# A helical minibinder on the strands and loops of catechol 2,3-dioxygenase

A tyrosine, able to offer both an aromatic face and a hydrogen-bonding hydroxyl, stood out at this site on catechol 2,3-dioxygenase. It lay on a strand among aliphatic side chains and arginines, with loops bordering the patch. The binder was a 75-residue protein of three helices. All structures and binding effects described here were inferred by computation, and none was measured.

Target sequence: MASEAPDYFQPEGGIVLTHLLIVRDVDHSREFYRTVLGATVVRDRRPAILRFHNSYIVINDEGGPTDDKPTVRAQAPPDPDTLSGAMNIRVTDVHEVYERWRSRGARFLTEPKDHGAEIRCYLRDPDGYLIELGQATGILTEMGRPS

Starting binder: SNWTPEERALIEDVFTRLGDLRMLVQYADPGDEEELEEIMAKVNILGEAIKRIKDSKMAEKDKKRLEALVEAYLQ

Structure prediction before any mutation:
Amino acid sequence: MASEAPDYFQPEGGIVLTHLLIVRDVDHSREFYRTVLGATVVRDRRPAILRFHNSYIVINDEGGPTDDKPTVRAQAPPDPDTLSGAMNIRVTDVHEVYERWRSRGARFLTEPKDHGAEIRCYLRDPDGYLIELGQATGILTEMGRPS
Amino acid sequence: SNWTPEERALIEDVFTRLGDLRMLVQYADPGDEEELEEIMAKVNILGEAIKRIKDSKMAEKDKKRLEALVEAYLQ
Repeated sequence: MASEAPDYFQPEGGIVLTHLLIVRDVDHSREFYRTVLGATVVRDRRPAILRFHNSYIVINDEGGPTDDKPTVRAQAPPDPDTLSGAMNIRVTDVHEVYERWRSRGARFLTEPKDHGAEIRCYLRDPDGYLIELGQATGILTEMGRPS
Repeated sequence: SNWTPEERALIEDVFTRLGDLRMLVQYADPGDEEELEEIMAKVNILGEAIKRIKDSKMAEKDKKRLEALVEAYLQ
């Protein structure tokens, strides 16, 4: 009989959230995410699919409208200095990850900055997509603890 | 239930393979015979991972639950 215990590994209701990137060069972006972030290539086609920890990065070419979105162009960021959405990667040790990804060629805008409740920094992928890398400092957890 | 580190590793390997296969099936081109062959090879590897769970010392109730989940996933 199936167990009633929570299933840590199944998406609730058969749902998985992914991050779709529209890029200028699928092969180049795939290799960036594989070698710099350490993602695992699951599908080496178009779209490409990489596993990154608990989720997937889906990478596809630019393109014009399709019949299911007839007014929409698929385009890499035309202005990389305008932020509308970003992959937000939470880690236990942001300084360690910063140094590791920087050594692999990541282009960080700054070193990690301390904002009190979190420490964070930002990097760019090959198309200029902004990626947030951050760590909670634990200050909120400590505030909730009995003294 | 509390799993040993070895049991946890076996479970994690199975669910990683299941997740990857789910993504591959969502995006597979049914006209790409080579891609379909690659997917079937991964299904066989998943079967081998499940066999390692069957051969482990994990509790029988946990083995049966995992088998049922994998079976449902592959349909």

In the starting model, binder helix 1 lay across the strands. Its Gly19 and Asp20 hydrogen-bonded to that tyrosine, target Tyr56, while Met23, Leu24 and Tyr27 covered neighbouring side chains. Binder Asp32, Glu35 and Glu38 faced target Arg43 and Arg45, and binder Arg65 on helix 3 paired with target Asp7. Each mutant was built on the best design up to that point, called the working design, and compared with it.

## The arginine edge and helix 3

It was through R22K/A28K/E35Q that the binder was first modified, and its predicted affinity fell sharply. Binder Arg22 had made no lasting contact and Ala28 had only grazed target Arg43, but Glu35 had formed a salt bridge with Arg43 and leaned on Arg45. The mutant could not be placed reliably on the target. Removing an acid and adding a lysine near these arginines may have been unfavourable, though the mutations were not tested separately.

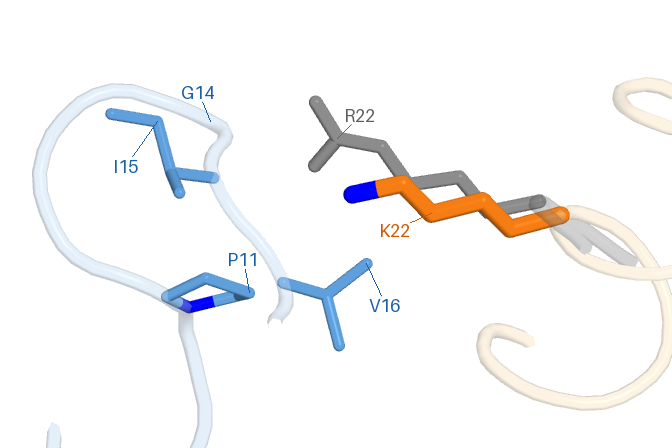
R22K, laid onto the earlier pose, is shown near target Pro11, Gly14, Ile15 and Val16, with the old side chain in gray, the new one in orange and target residues in blue. Only one of the repeated predictions is pictured each time, with dashes for its possible hydrogen bonds; the text follows the consensus of the predictions, so the two can differ.

The M58E mutant was classified as affinity-reducing in the prediction. Position 58, on binder helix 3, held no stable contact with the target as either methionine or glutamate. The binder shifted its pose, but the contacts did not explain the loss.

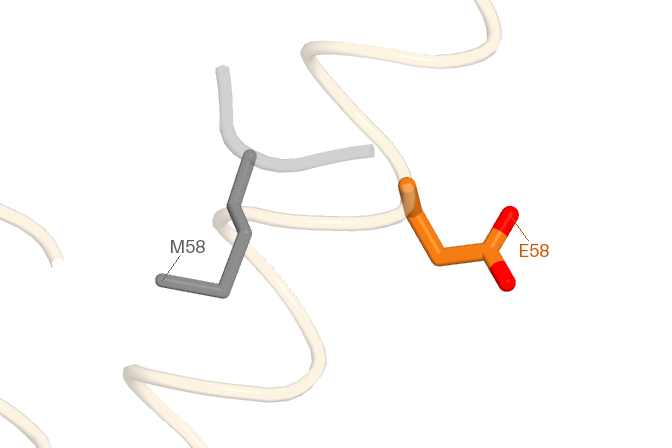
M58E is shown with the old binder laid onto the new pose and no target residue near enough to draw.

Y27F/E35L/K64Y appeared, in the model, to impair binding severely. Binder Tyr27 had rested against target Arg43, Pro47, Ile49 and Val58, with a backbone hydrogen bond to Arg43, whereas Lys64 had been free of the target. No dependable pose emerged. Phenylalanine kept the ring but dropped the hydroxyl, and leucine removed the charge that paired Glu35 with Arg43; either could have mattered.

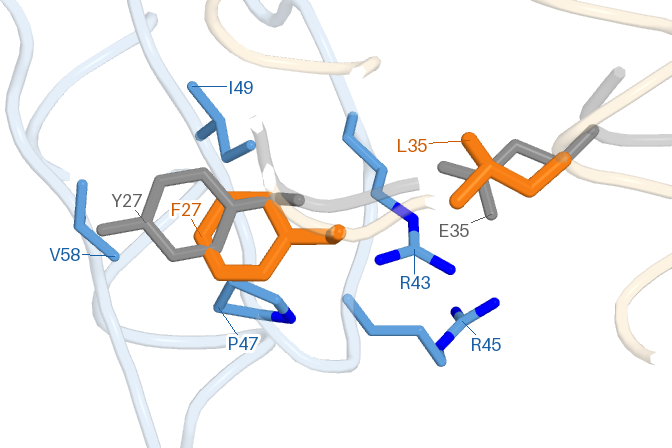
Y27F/E35L is shown with target Arg43, Arg45, Pro47, Ile49 and Val58.

With E34D, the binder's predicted affinity held steady. This helix 2 position only brushed target Arg45 before and after, so shortening the acid probably had little to disturb. Binder Arg22 picked up a contact with target Pro11, without evident benefit. The starting sequence remained the working design.

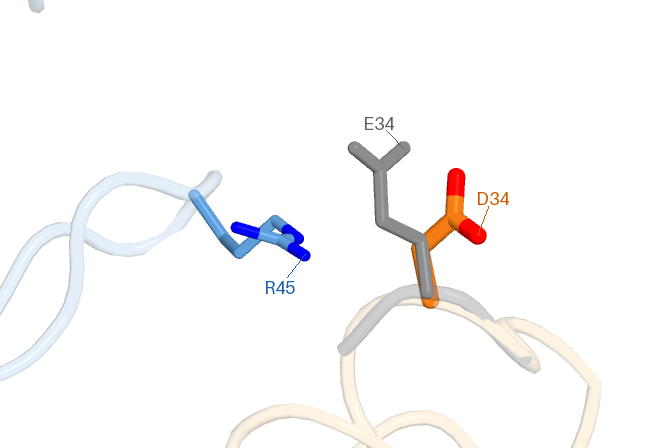
E34D is shown beside target Arg45.

## The target's N-terminal loop and the binder's periphery

The F15K mutant was classed as affinity-enhancing by prediction and became the working design. Binder Phe15, on helix 1, had packed against target Phe9, while the lysine had no persistent partner in this model. The pose shifted, and binder Arg22 came to rest on target Gln10. A flexible cation may have suited a loop containing target Asp7, or losing the ring may have let the helix settle differently.

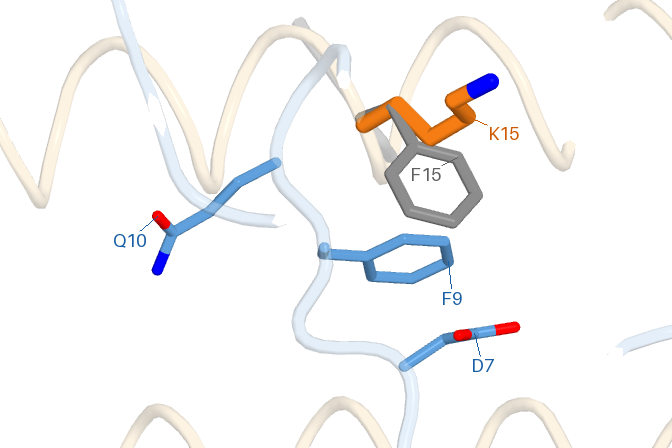
F15K is shown with target Asp7, Phe9 and Gln10.

M58E/D62L/A68K appeared to improve computed binding, and these mutations were carried forward alongside F15K. None of these helix 3 positions engaged the target steadily, before or after. The pose moved again, and target Gln10 exchanged its contact with binder Arg22 for one with Arg65. The effect was presumably indirect, and no single mutation could take the credit. M58E had been unfavourable alone in the starting sequence, so either its cost was offset here or it depended on context.

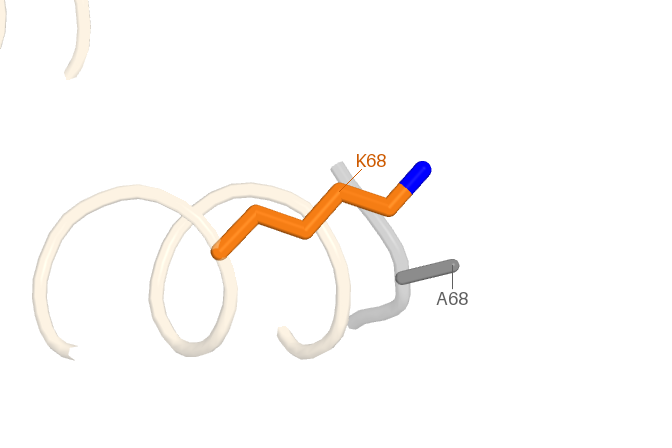
A68K is shown with the old binder laid onto the new pose and no target residue within drawing range.

## The strand surface and its charged flanks

The binder was next modified through D20E/Y27F/A28N, and its predicted affinity dropped steeply. Binder Asp20 had packed on target Val42 and Arg51, formed a salt bridge with Arg51 and hydrogen-bonded to Tyr56. The mutant found no trustworthy pose. A longer acid may have overshot those partners, but the simultaneous changes at Tyr27 and Ala28, both next to target Arg43, left the cause open.

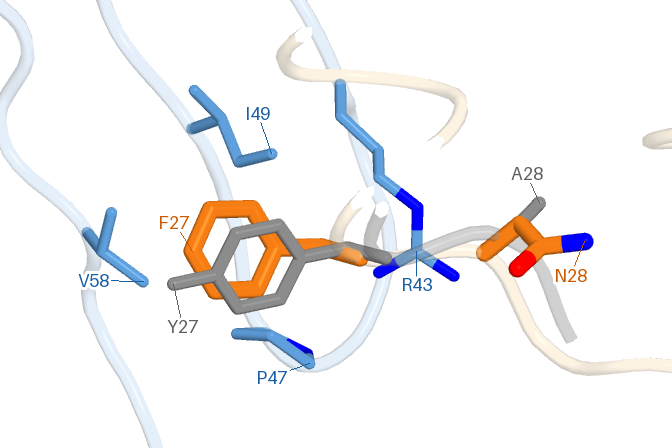
Y27F/A28N, laid onto the earlier pose, is shown with target Arg43, Pro47, Ile49 and Val58.

For L24F/D29A/E35D, the computed classification was affinity-reducing. Binder Leu24 had touched target Val42 and Arg43, whereas phenylalanine kept only Arg43, and Ala29 lost the aspartate's glancing contact with that arginine. Asp35 still formed salt bridges with Arg43 and Arg45 but no longer packed on Arg45. As the pose shifted, binder Glu34 gained a salt bridge with Arg45, Asp32 lost its own, and Tyr27 parted from Arg43. The rearranged charge pairs apparently did not make up for the poorer fit.

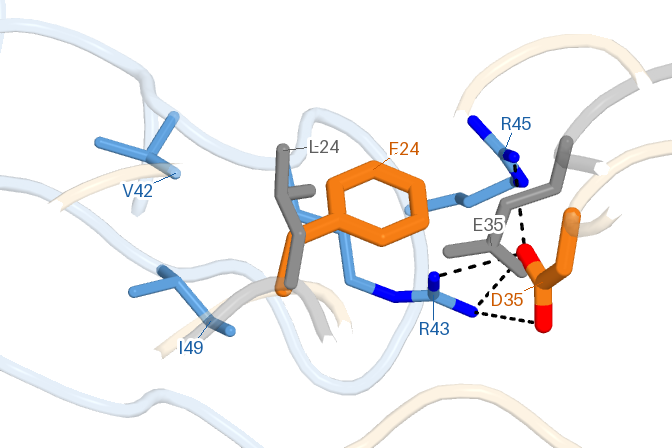
L24F/E35D is shown with target Val42, Arg43, Arg45 and Ile49.

E34L/E38K/R65S was predicted to impair binding heavily. None of the new side chains held the target. Binder Glu38 had been paired with target Arg45, which Glu34 had skimmed, and Arg65 had been paired with Asp7 while resting on Gln10. Binder Asp32 also lost its salt bridge to Arg45, and Glu35 its packing there. The charge reversal probably repelled Arg45, but with both flanks altered the loss could not be apportioned.

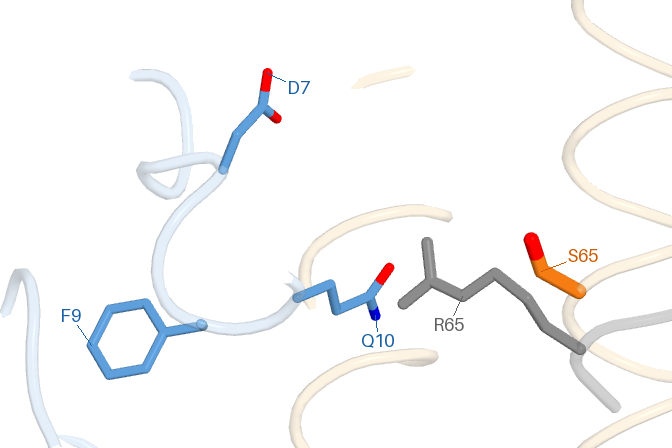
R65S is shown with target Asp7, Phe9 and Gln10.

When the binder was modified through R8V, its expected affinity stayed about level. Neither side chain at this early helix 1 position kept hold of the target, consistent with a position outside the interface. The mutation was not retained.

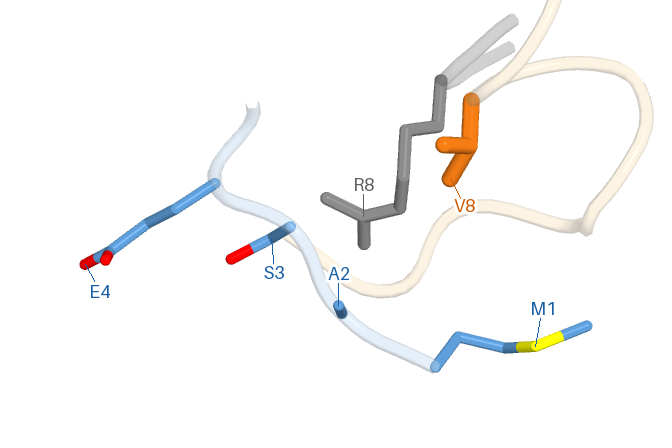
R8V is shown near target Met1, Ala2, Ser3 and Glu4.

The Y27L mutant fell in the affinity-reducing class of predictions. Binder Leu27 preserved the backbone hydrogen bond to target Arg43 and the packing on Arg43 and Ile49, but no longer reached Pro47 or Val58. This suggested that hydrophobicity alone was insufficient, and that the tyrosine's length and broad ring helped it span the patch.

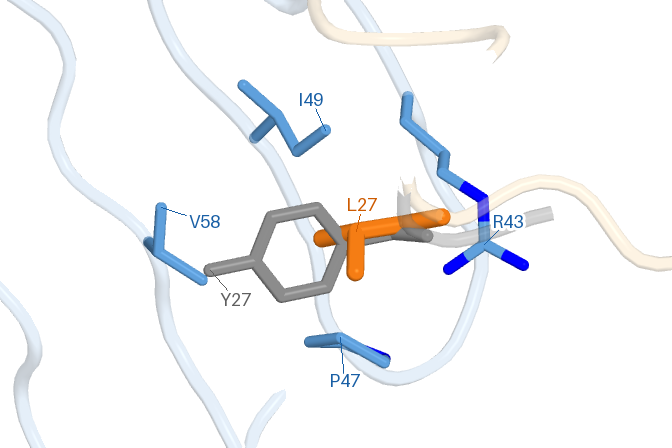
Y27L is shown with target Arg43, Pro47, Ile49 and Val58.

R22I/E34D/E35A appeared to weaken modelled binding greatly. Binder Ile22 packed on target Phe9, which the arginine had only grazed, but Asp34 drew away from Arg45 and Ala35 gave up the salt bridges to Arg43 and Arg45. In the shifted pose, binder Asp32 and Glu38 also lost Arg45, and Tyr27 stopped packing on Arg43. Since E34D alone had been neutral in the starting sequence, the missing Glu35 was a plausible cause, although R22I was never isolated.

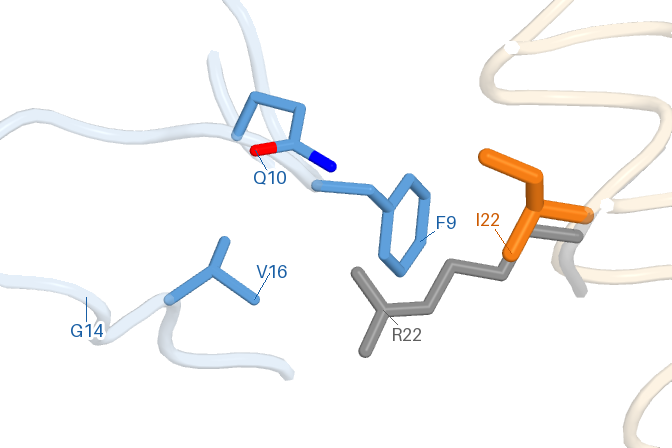
R22I is shown with target Phe9, Gln10, Gly14 and Val16.

## The binder's N-terminus and the Tyr56 face of helix 1

Modification through S1G left predicted affinity essentially unchanged. Binder Ser1 had lightly touched target Glu4, and the glycine formed a backbone-to-backbone hydrogen bond with target Ser3. A bond between chain ends, which are often mobile, may have been worth little.

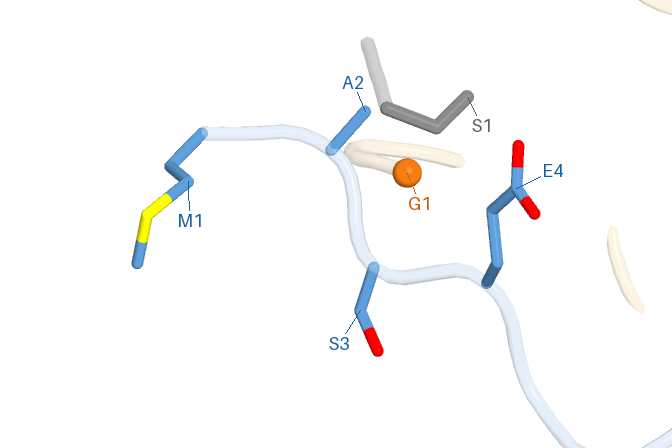
S1G is shown with target Met1, Ala2, Ser3 and Glu4.

The D20S mutant was classified by computation as strongly affinity-reducing. It yielded no reliable pose. Serine was small and polar but lacked the charge with which binder Asp20 had paired with target Arg51, which likely left the helix poorly anchored beside Tyr56.

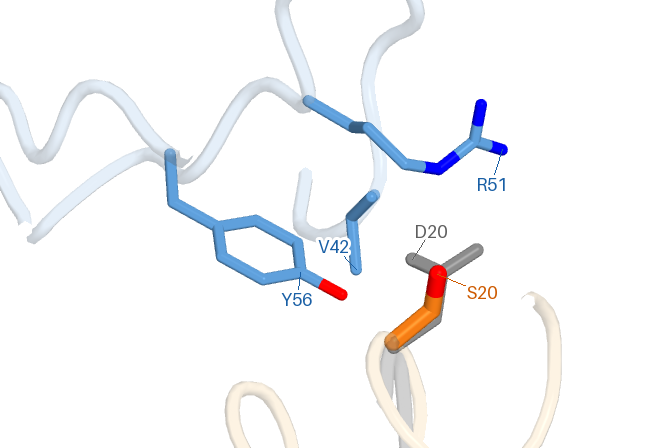
D20S, laid onto the earlier pose, is shown with target Val42, Arg51 and Tyr56.

D20M appeared to impair predicted binding severely as well. Again the binder could not be placed with any certainty. Methionine offered hydrophobic surface that might have suited target Val42, but no carboxylate for Arg51 or Tyr56, so packing alone seemed a poor substitute.

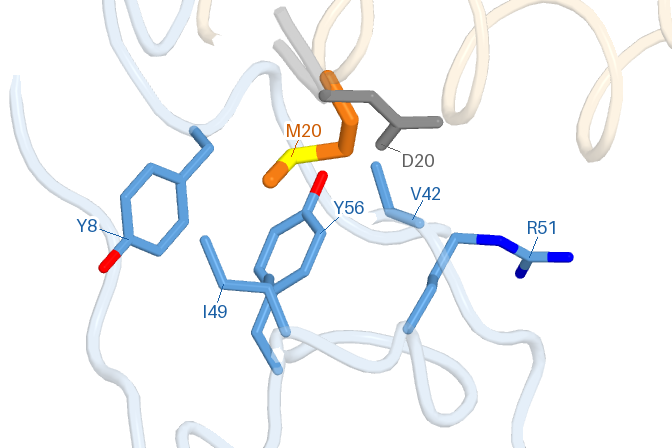
D20M is shown with target Tyr8, Val42, Ile49, Arg51 and Tyr56.

It was through E12S that helix 1 was changed next, and computed affinity held roughly steady. Binder Glu12 had had no regular partner. The serine just reached target Ala5, and binder Lys15 gained a hydrogen bond to the Ala5 backbone. These peripheral additions brought no clear advantage, and the working design stood.

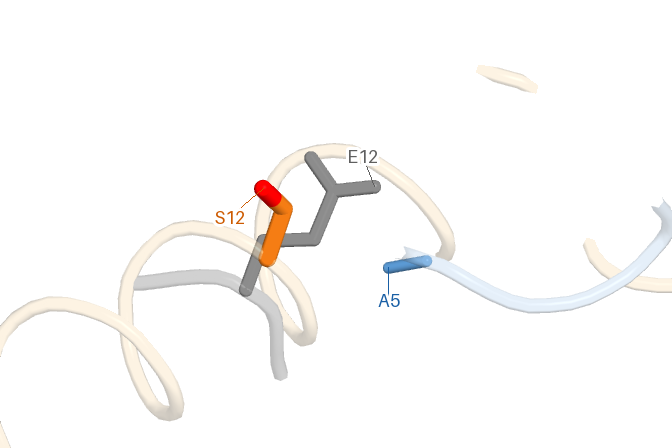
E12S is shown beside target Ala5.

The predicted class for D20T was strongly affinity-reducing. Binder Thr20 kept the packing on target Val42 and the hydrogen bonding to Tyr56, but lost both packing and salt bridge with Arg51; binder Leu24 also slipped off Val42. Taken with serine and methionine, this implied that satisfying Tyr56 was not enough without an acid for Arg51.

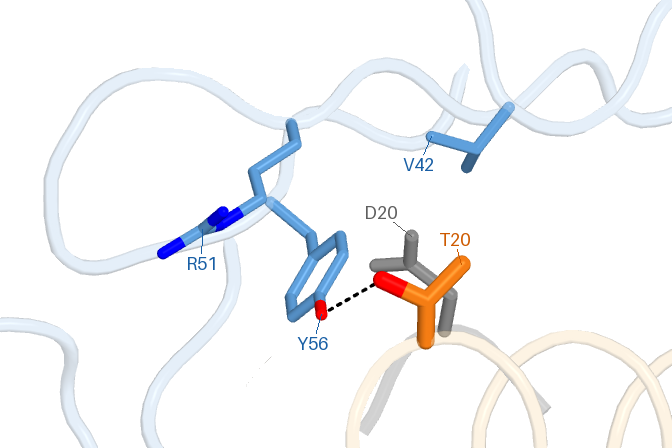
D20T is shown with target Val42, Arg51 and Tyr56.

M23P appeared to impair binding in the model. Binder Pro23 packed on target Ile49 and Tyr56 just as methionine had, so the contacts did not account for the decline. Proline lacks a backbone amide hydrogen and may have strained helix 1 where it crossed the site.

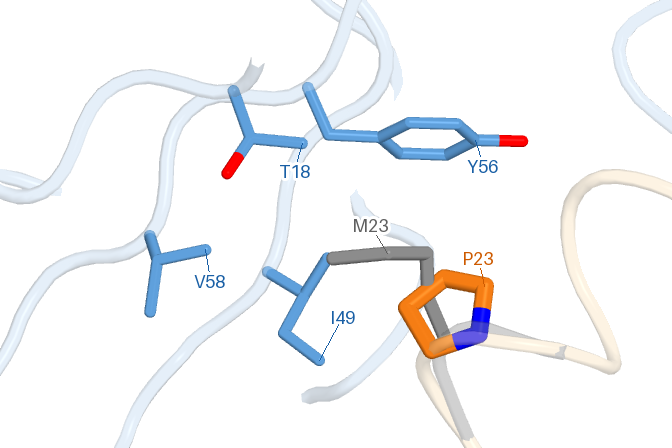
M23P is shown with target Thr18, Ile49, Tyr56 and Val58.

## The whole interface

The best design carried F15K/M58E/D62L/A68K. It was predicted to bind far better than the starting sequence, with a confidently modelled interface.

Final binder: SNWTPEERALIEDVKTRLGDLRMLVQYADPGDEEELEEIMAKVNILGEAIKRIKDSKEAEKLKKRLEKLVEAYLQ

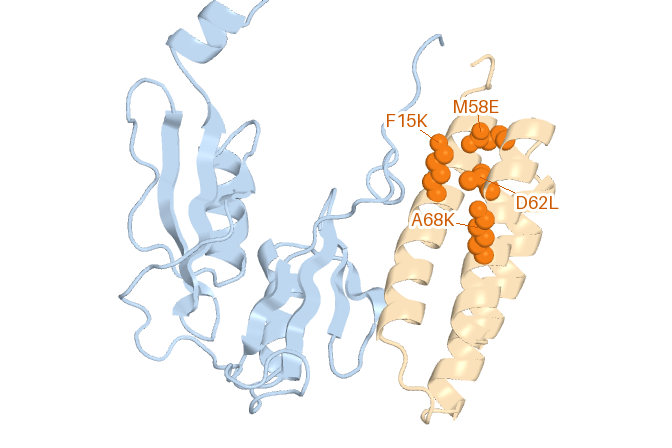
The final complex is shown with the target in pale blue, the binder in pale orange and the side chains that differ from the start as orange spheres.

The predictions favoured a continuous helix across the strands, anchored by aspartate at binder position 20 against target Arg51, Tyr56 and Val42. Around it, the binder's Thr16 packed on Arg51 and its Gly19 backbone bonded to Tyr56. Hydrophobic Met23 covered target Ile49 and Tyr56, Leu24 covered Val42 and Arg43, and a large aromatic, Tyr27, spanned Arg43, Pro47, Ile49 and Val58. Phenylalanine at 27 and glutamate at 20 were tried only in combinations, all of which fared badly.

On the flanks, the models favoured opposite charges. Binder Asp32, Glu35 and Glu38 met target Arg45, with Glu35 also holding Arg43, although the evidence for their importance came from combined mutations. At the target's N-terminal loop, binder Arg65 paired with Asp7 and touched Gln10, and Lys15, preferred over phenylalanine, packed on Asp7 in the final model. The mutations tried at binder positions 1, 8 and 12, and E34D alone, made little difference, while changes on helix 3 could matter without direct contact. The predictions argued against an uncharged residue at 20, proline at 23, a smaller aliphatic residue at 27, and stripping or reversing the negative charge that faced Arg43 and Arg45.